# Fitting a minibinder to a LOB domain helical surface

A phenylalanine ring sits among the helices of this site on a LOB domain-containing protein from flowering plants (Mesangiospermae). Nonpolar side chains lie nearby, along with a glutamate and an arginine.

Target sequence: MSSSVAGASGGGGGAGGPSGNGGAGAGLGAPPSGGPCGACKFLRRKCVTGCIFAPYFDSEQGAEHFASVHKVFGASNVSKLLLQIPPHKRLDAIVTVCYEAQARLRDPI

The 67-residue minibinder faces the site with two helices.

Starting binder: QKKLRRLRELMKILRPTKTLIEFAEEMLEENAENGEDEDEVDYLRYMIEVFQRGIRRREEEIERLLQ

Modelled complex:
């Protein structure tokens, strides 16, 4: 009688969601929403898993910071540079790239 | 007081900027060996020039603040 009943009626479609056991998180941040990071939002492209910019450009303020980086350096150039850098050092690299981009926009010479 | 805060800010960014130049120079050498990708070489050189100019300007500002 352990009831794992196979009530698989083909009735409705949409059956059963998986046993959605969410569990963890208290729902403050949207486990389900993986919207685009700020860089992908700025570029109007799909933000996929493994996006090199996603850890550093949040969807709220990251787009503004990324705009400077894009205008001064270009997204593909920065992406290629970051990929050569050990992951542990990428945060410092991004902070530096953002700083240089904003400094160059203020003082272009 | 504002001088000290500015000096600290300037000094904190110099080392990471030099490290970025080192990475970009390694990429530039790799492109030169394989390289007919002039667009990539041009972008790498541009990035290095921006970083190097930033270092020079910050070092000059540090000197002015220490006077």
């Amino acid at each position: 009688m352990s009831s794992s009943v196979a009530g698989a009626s083909g009735g409705g479609g949409g059956a059963g969601g998986p046993s959605g056991n969410g569990g963890a998180g208290a729902g403050l941040g949207a486990p389900p929403s993986g919207g685009p990071c700020g860089a992908c939002k700025f570029l109007r492209r799909k933000c996929v898993t493994g996006c090199i910019f996603a850890p550093y450009f949040d969807s709220e303020q990251g787009a503004e910071h990324f705009a400077s980086v894009h205008k001064v350096f270009g997204a593909s150039n920065v992406s290629k540079l970051l990929l050569q850098i050990p992951p542990h050092k990428r945060l410092d690299a991004i902070v530096t790239v953002c700083y240089e981009a904003q400094a160059r926009l203020r003082d272009p010479i | 007081q504002k001088k000290l805060r500015r000096l600290r800010e300037l000094m904190k960014i110099l080392r990471p900027t030099k490290t970025l130049i080192e990475f970009a120079e390694e990429m530039l050498e790799e492109n030169a060996e394989n390289g007919e990708d002039e667009d990539e070489v041009d972008y790498l050189r541009y990035m290095i020039e921006v970083f190097q100019r930033g270092i020079r300007r910050r070092e000059e500002e540090i000197e002015r603040l220490l006077q």

Every complex here is a computed model, and every binding outcome is predicted from those models rather than measured. Each design mutates the template, meaning the best binder so far, and is compared with it. Residues belong to the binder unless marked as the target's.

## V50I

Problem: What does one more carbon do at V50, in helix 2?

Solution: Predicted binding is about the same, so valine stays. Both side chains rest against target F73 and R104, suggesting room for a carbon that adds little.

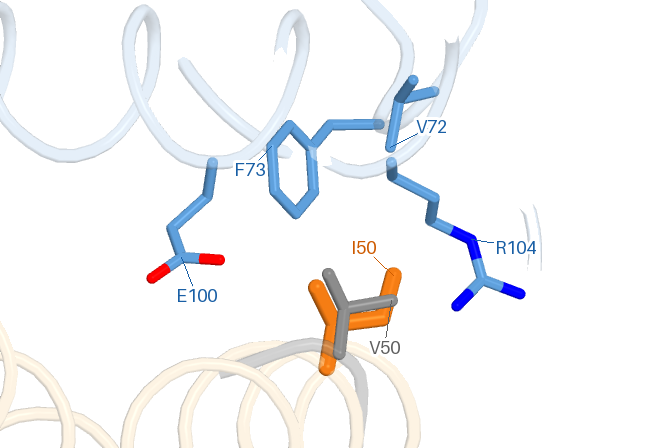
V50I beside target V72, F73, E100 and R104, with the old side chain gray, the new one orange and target residues blue. The close-ups each come from a single predicted structure, whose polar contacts are dashed; only those that persist from model to model count as bonds in the text.

## F51R

Problem: How does arginine fare in place of F51 in helix 2?

Solution: The mutation is computed to be highly unfavorable. F51 nestles against target F73, V97 and E100, whereas the mutant has no reliable modeled placement. Burying a charge probably costs more than pairing with the glutamate could repay.

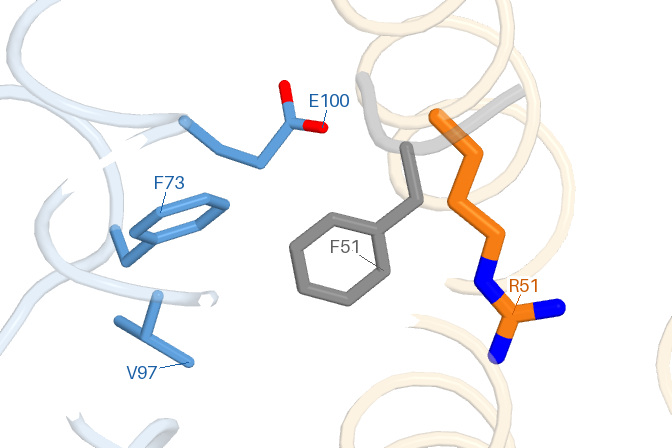
F51R laid onto the template's pose, with target F73, V97 and E100.

## K12I+R53E

Problem: What if K12 in helix 1 turns nonpolar while R53 in helix 2 reverses charge?

Solution: This design is expected to be a stronger binder and becomes the template. R53 touches target I109 but brings positive charge near target R104; E53 lies against that arginine instead. Relieved repulsion is the likely benefit, since neither residue at 12 makes a lasting contact, though the mutations are not separated.

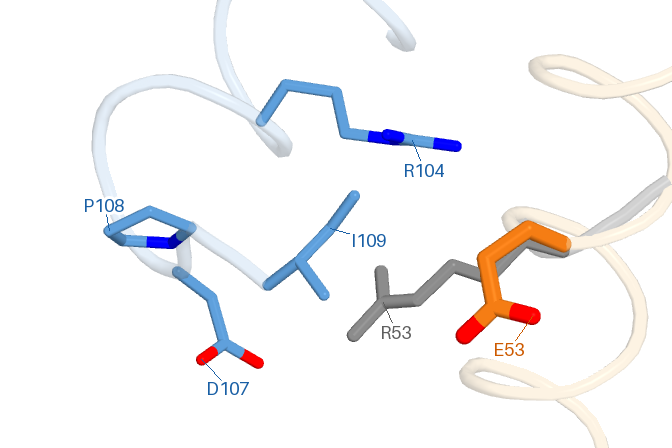
R53E with target R104, D107, P108 and I109.

## E9K+R58K

Problem: What happens with lysines at E9 in helix 1 and R58 in helix 2?

Solution: The pair is computed to be roughly neutral, and the template stands. K58 preserves arginine's contact with target Y99 and its salt bridge to target E100. K9 loses glutamate's hydrogen bond and packing with target Y99, which appear dispensable.

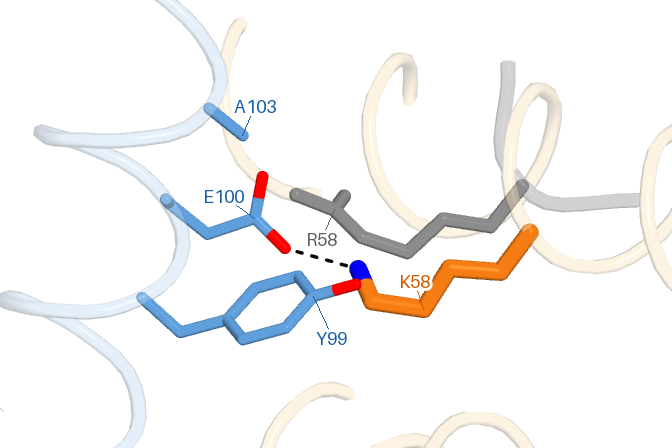
R58K with target Y99, E100 and A103.

## E9Q+L20V

Problem: Within helix 1, what follows from neutralizing E9 and shortening L20?

Solution: A weaker binder is expected. Q9 lets go of target Y99, while V20 keeps target T96 but trades target L81 for A93. Because the previous design tolerates losing the contact at 9, valine's shorter reach is the likelier cause.

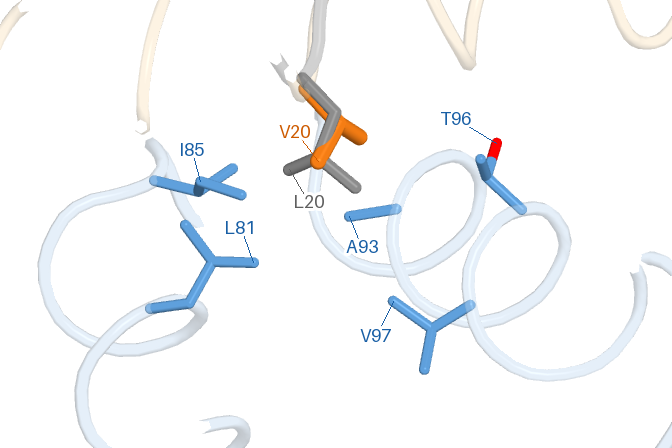
L20V with target L81, I85, A93, T96 and V97.

## F23V+F51R

Problem: What if each helix exchanges a phenylalanine, F23 for valine and F51 for arginine?

Solution: The result is expected to be a much weaker binder. F23 covers target I85, P86 and K89, and F51 meets target F73 and E100; the mutant cannot be placed confidently. F51R alone does similar damage, so the effect of F23V is unknown.

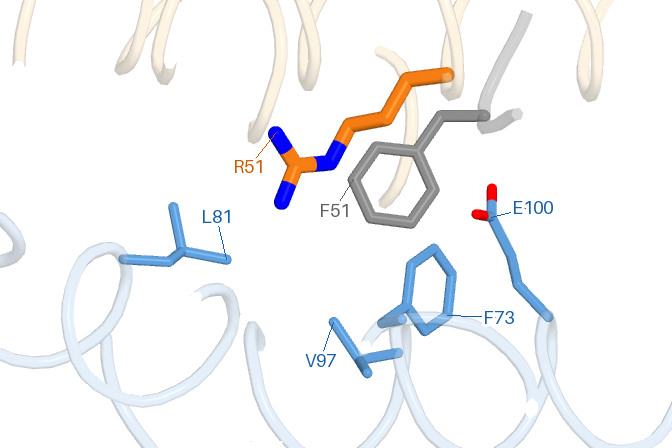
F51R with target F73, L81, V97 and E100.

## P16T+E53W

Problem: How do threonine at P16 in helix 1 and a bulky tryptophan at E53 fare?

Solution: Together they are computed to be unfavorable. P16 only grazes target T96, while T16 meets target D92 and T96. W53 keeps target R104 and adds target A103 and D107. However, T17 loses target T96 and F51 loses target E100. Those losses, or the missing negative charge, may outweigh the new contacts.

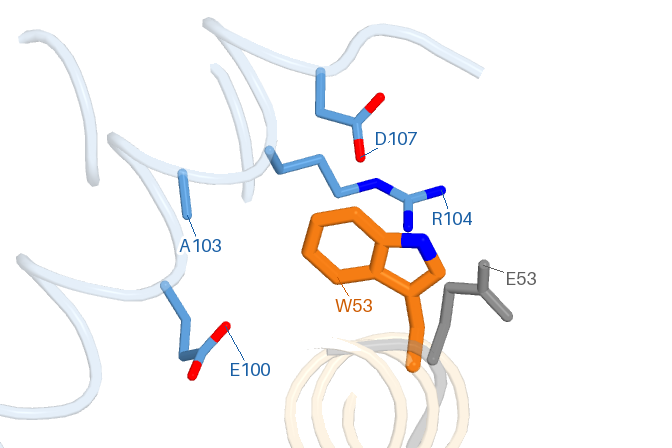
E53W with target E100, A103, R104 and D107.

## E40L+G54R

Problem: In helix 2, what comes of leucine at E40 and arginine at G54?

Solution: A far weaker binder is expected, with no dependable pose. E40 has no stable target contact, while G54 just brushes target E100 and R104. A long side chain at 54 may not fit there, although E40L could contribute.

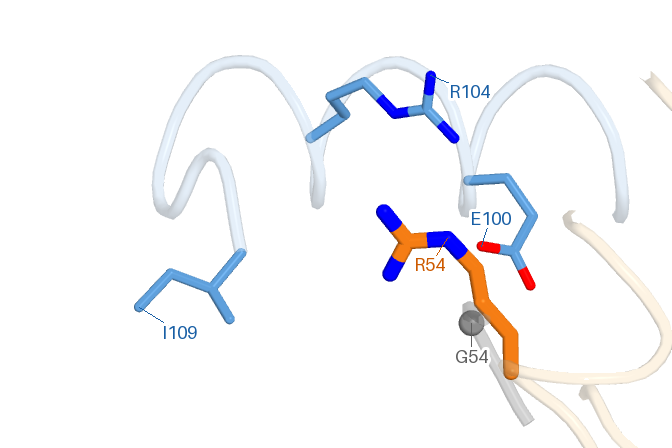
G54R with target E100, R104 and I109.

## T17I

Problem: What does swapping polar T17 for isoleucine do in helix 1?

Solution: The swap is computed to be unfavorable. T17 sits against target T96, but I17 only skims target T96 and E100. P16 gains target T96 as L20 loses target L81, suggesting that the extra bulk shifts the helix.

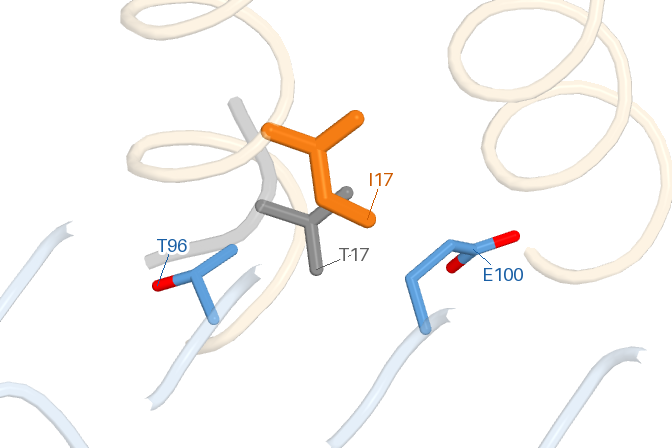
T17I with target T96 and E100.

## E40Q+R58L

Problem: What if two charges in helix 2 go neutral, E40 as glutamine and R58 as leucine?

Solution: This combination is computed to be strongly unfavorable, leaving the pose uncertain. E40 makes no persistent contact, but R58 touches target Y99 and pairs with target E100. Lysine can keep that salt bridge and leucine cannot, so positive charge at 58 probably matters.

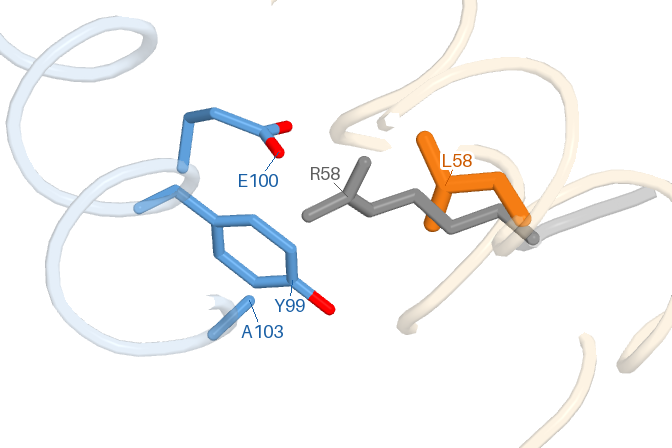
R58L laid onto the template's pose, with target Y99, E100 and A103.

## M27I

Problem: How does branched isoleucine compare with flexible M27 in helix 1?

Solution: The mutation is computed to be favorable and joins the template. M27 touches target L81 and Q84; I27 retains only the latter, and Y43 gains a hydrogen bond to that same glutamine. The shorter side chain may let this polar pair settle together.

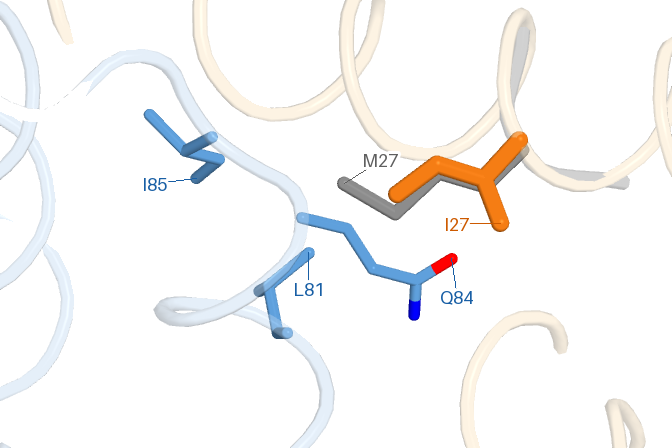
M27I with target L81, Q84 and I85.

## M47N+G54W

Problem: What happens when helix 2 takes asparagine at M47 and tryptophan at G54?

Solution: The design is expected to be a much weaker binder, and no convincing pose emerges. M47 spans target F73, N77 and L81, a largely nonpolar patch ill suited to asparagine. Tryptophan may also crowd target E100 and R104, which G54 lightly touches. Either could be responsible.

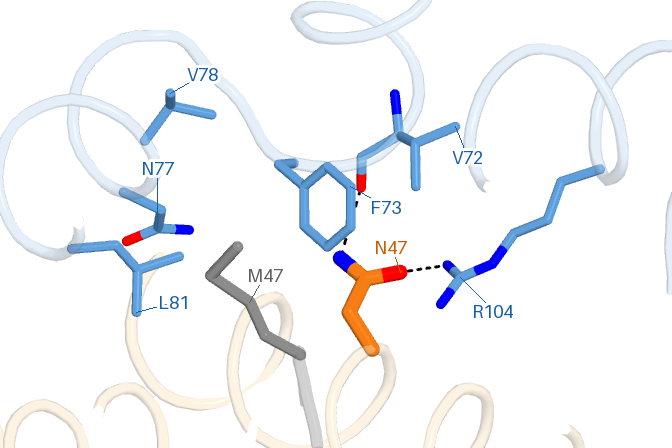
M47N with target V72, F73, N77, V78, L81 and R104.

## L20R+Y43F

Problem: What results from arginine at L20 and phenylalanine at Y43 in helix 2?

Solution: The pair is computed to be very unfavorable, with no trustworthy placement. L20 lies against target L81, A93 and T96, an awkward setting for a charge. Y43 contacts target N77, K80 and L81 and hydrogen-bonds to target Q84, using a hydroxyl that phenylalanine lacks. Both changes may hurt.

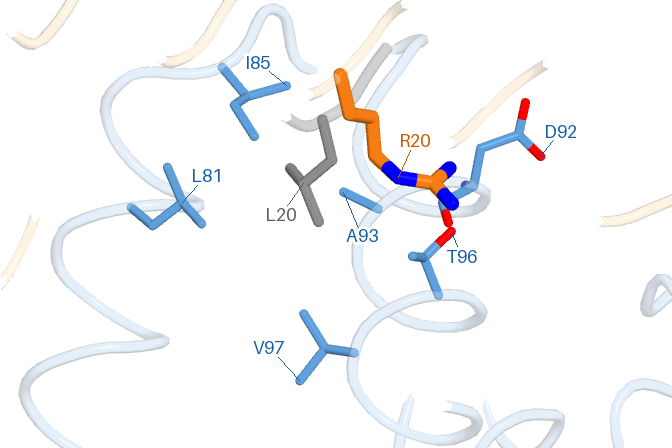
L20R laid onto the template's pose, with target L81, I85, D92, A93, T96 and V97.

## P16L+E30R

Problem: What if helix 1 takes leucine at P16 and arginine at E30?

Solution: A stronger binder is expected, and both mutations enter the template. L16 rests on target D92, replacing proline's faint touch on target T96. R30 just reaches target Q84, where E30 has no steady partner, and E9 stops packing against target Y99. Removing proline may steady the helix, but neither mutation is tested alone.

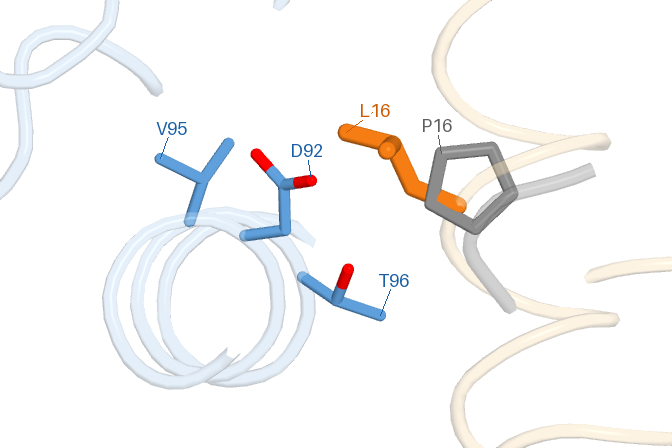
P16L with target D92, V95 and T96.

## I27M+Y46G

Problem: How does methionine at I27 fare alongside glycine at Y46 in helix 2?

Solution: The changes are computed to be highly unfavorable. M27 regains target L81 alongside Q84, but G46 loses tyrosine's packing on target F73 and its hydrogen bond to the target V72 backbone. Undoing M27I probably costs something, and the missing ring plausibly explains the rest.

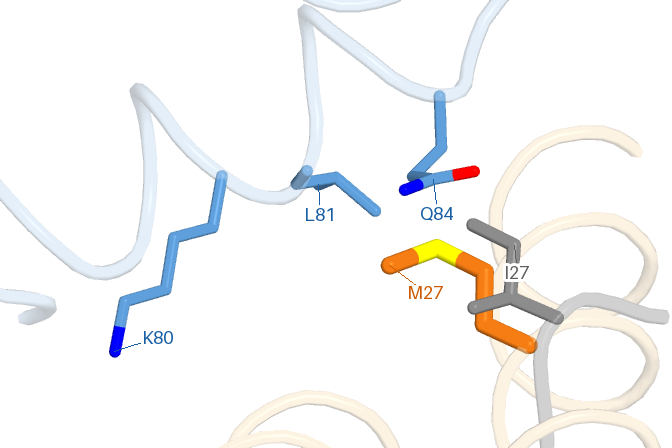
I27M with target K80, L81 and Q84.

## I12K+Q52R

Problem: What do positive charges at I12 and at Q52 in helix 2 do?

Solution: Expected binding hardly changes, and the template is kept. Neither position holds a target contact before or after, though E53 loses its packing on target R104. This fits the inference that R53E drives the earlier gain.

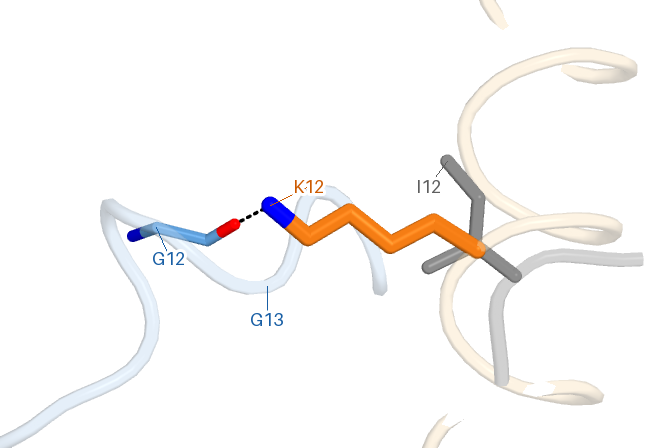
I12K with target G12 and G13.

## I13L+R57P

Problem: What comes of leucine at I13 in helix 1 and proline at R57 in helix 2?

Solution: This design is expected to be a far weaker binder. Position 13 keeps target Y99, but P57 loses arginine's contact with target I109 and hydrogen bond to the target D107 backbone. T17 also leaves target T96. E53 trades packing for a salt bridge with target R104, evidently too little to compensate. Proline, which disrupts helices, is the likelier culprit.

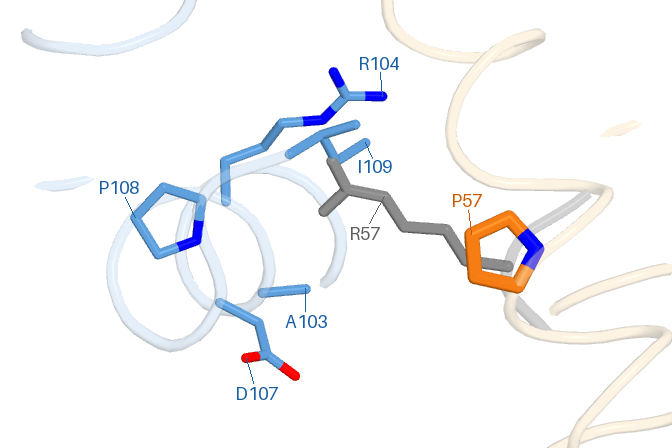
R57P with target A103, R104, D107, P108 and I109.

## K12I+P16L+M27I+E30R+R53E

The best design carries these five mutations. It has a confidently modeled interface and is expected to be a much stronger binder than the start.

Final binder: QKKLRRLRELMIILRLTKTLIEFAEEILERNAENGEDEDEVDYLRYMIEVFQEGIRRREEEIERLLQ

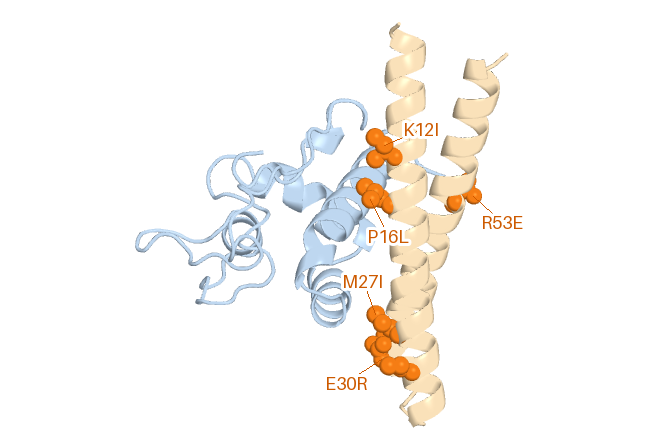
The final complex, with the target pale blue, the binder pale orange and side chains that differ from the start as orange spheres.

## What this target wants

The predictions favor a nonpolar center: aromatic Y46 and F51 with aliphatic M47 and V50 around target F73, and L20 reaching target L81. F23 covers target I85 and P86, though its contribution is not isolated. At the edges they favor threonine at 17, isoleucine at 27 with Y43 bonding to target Q84, and L16 together with R30.

Charges appear to work best when complementary, with negative 53 beside target R104 and positive 58 beside target E100. The models argue against charges at 20 or 51, large side chains at 54, glycine at 46 and proline at 57, although among these only F51R is tested alone.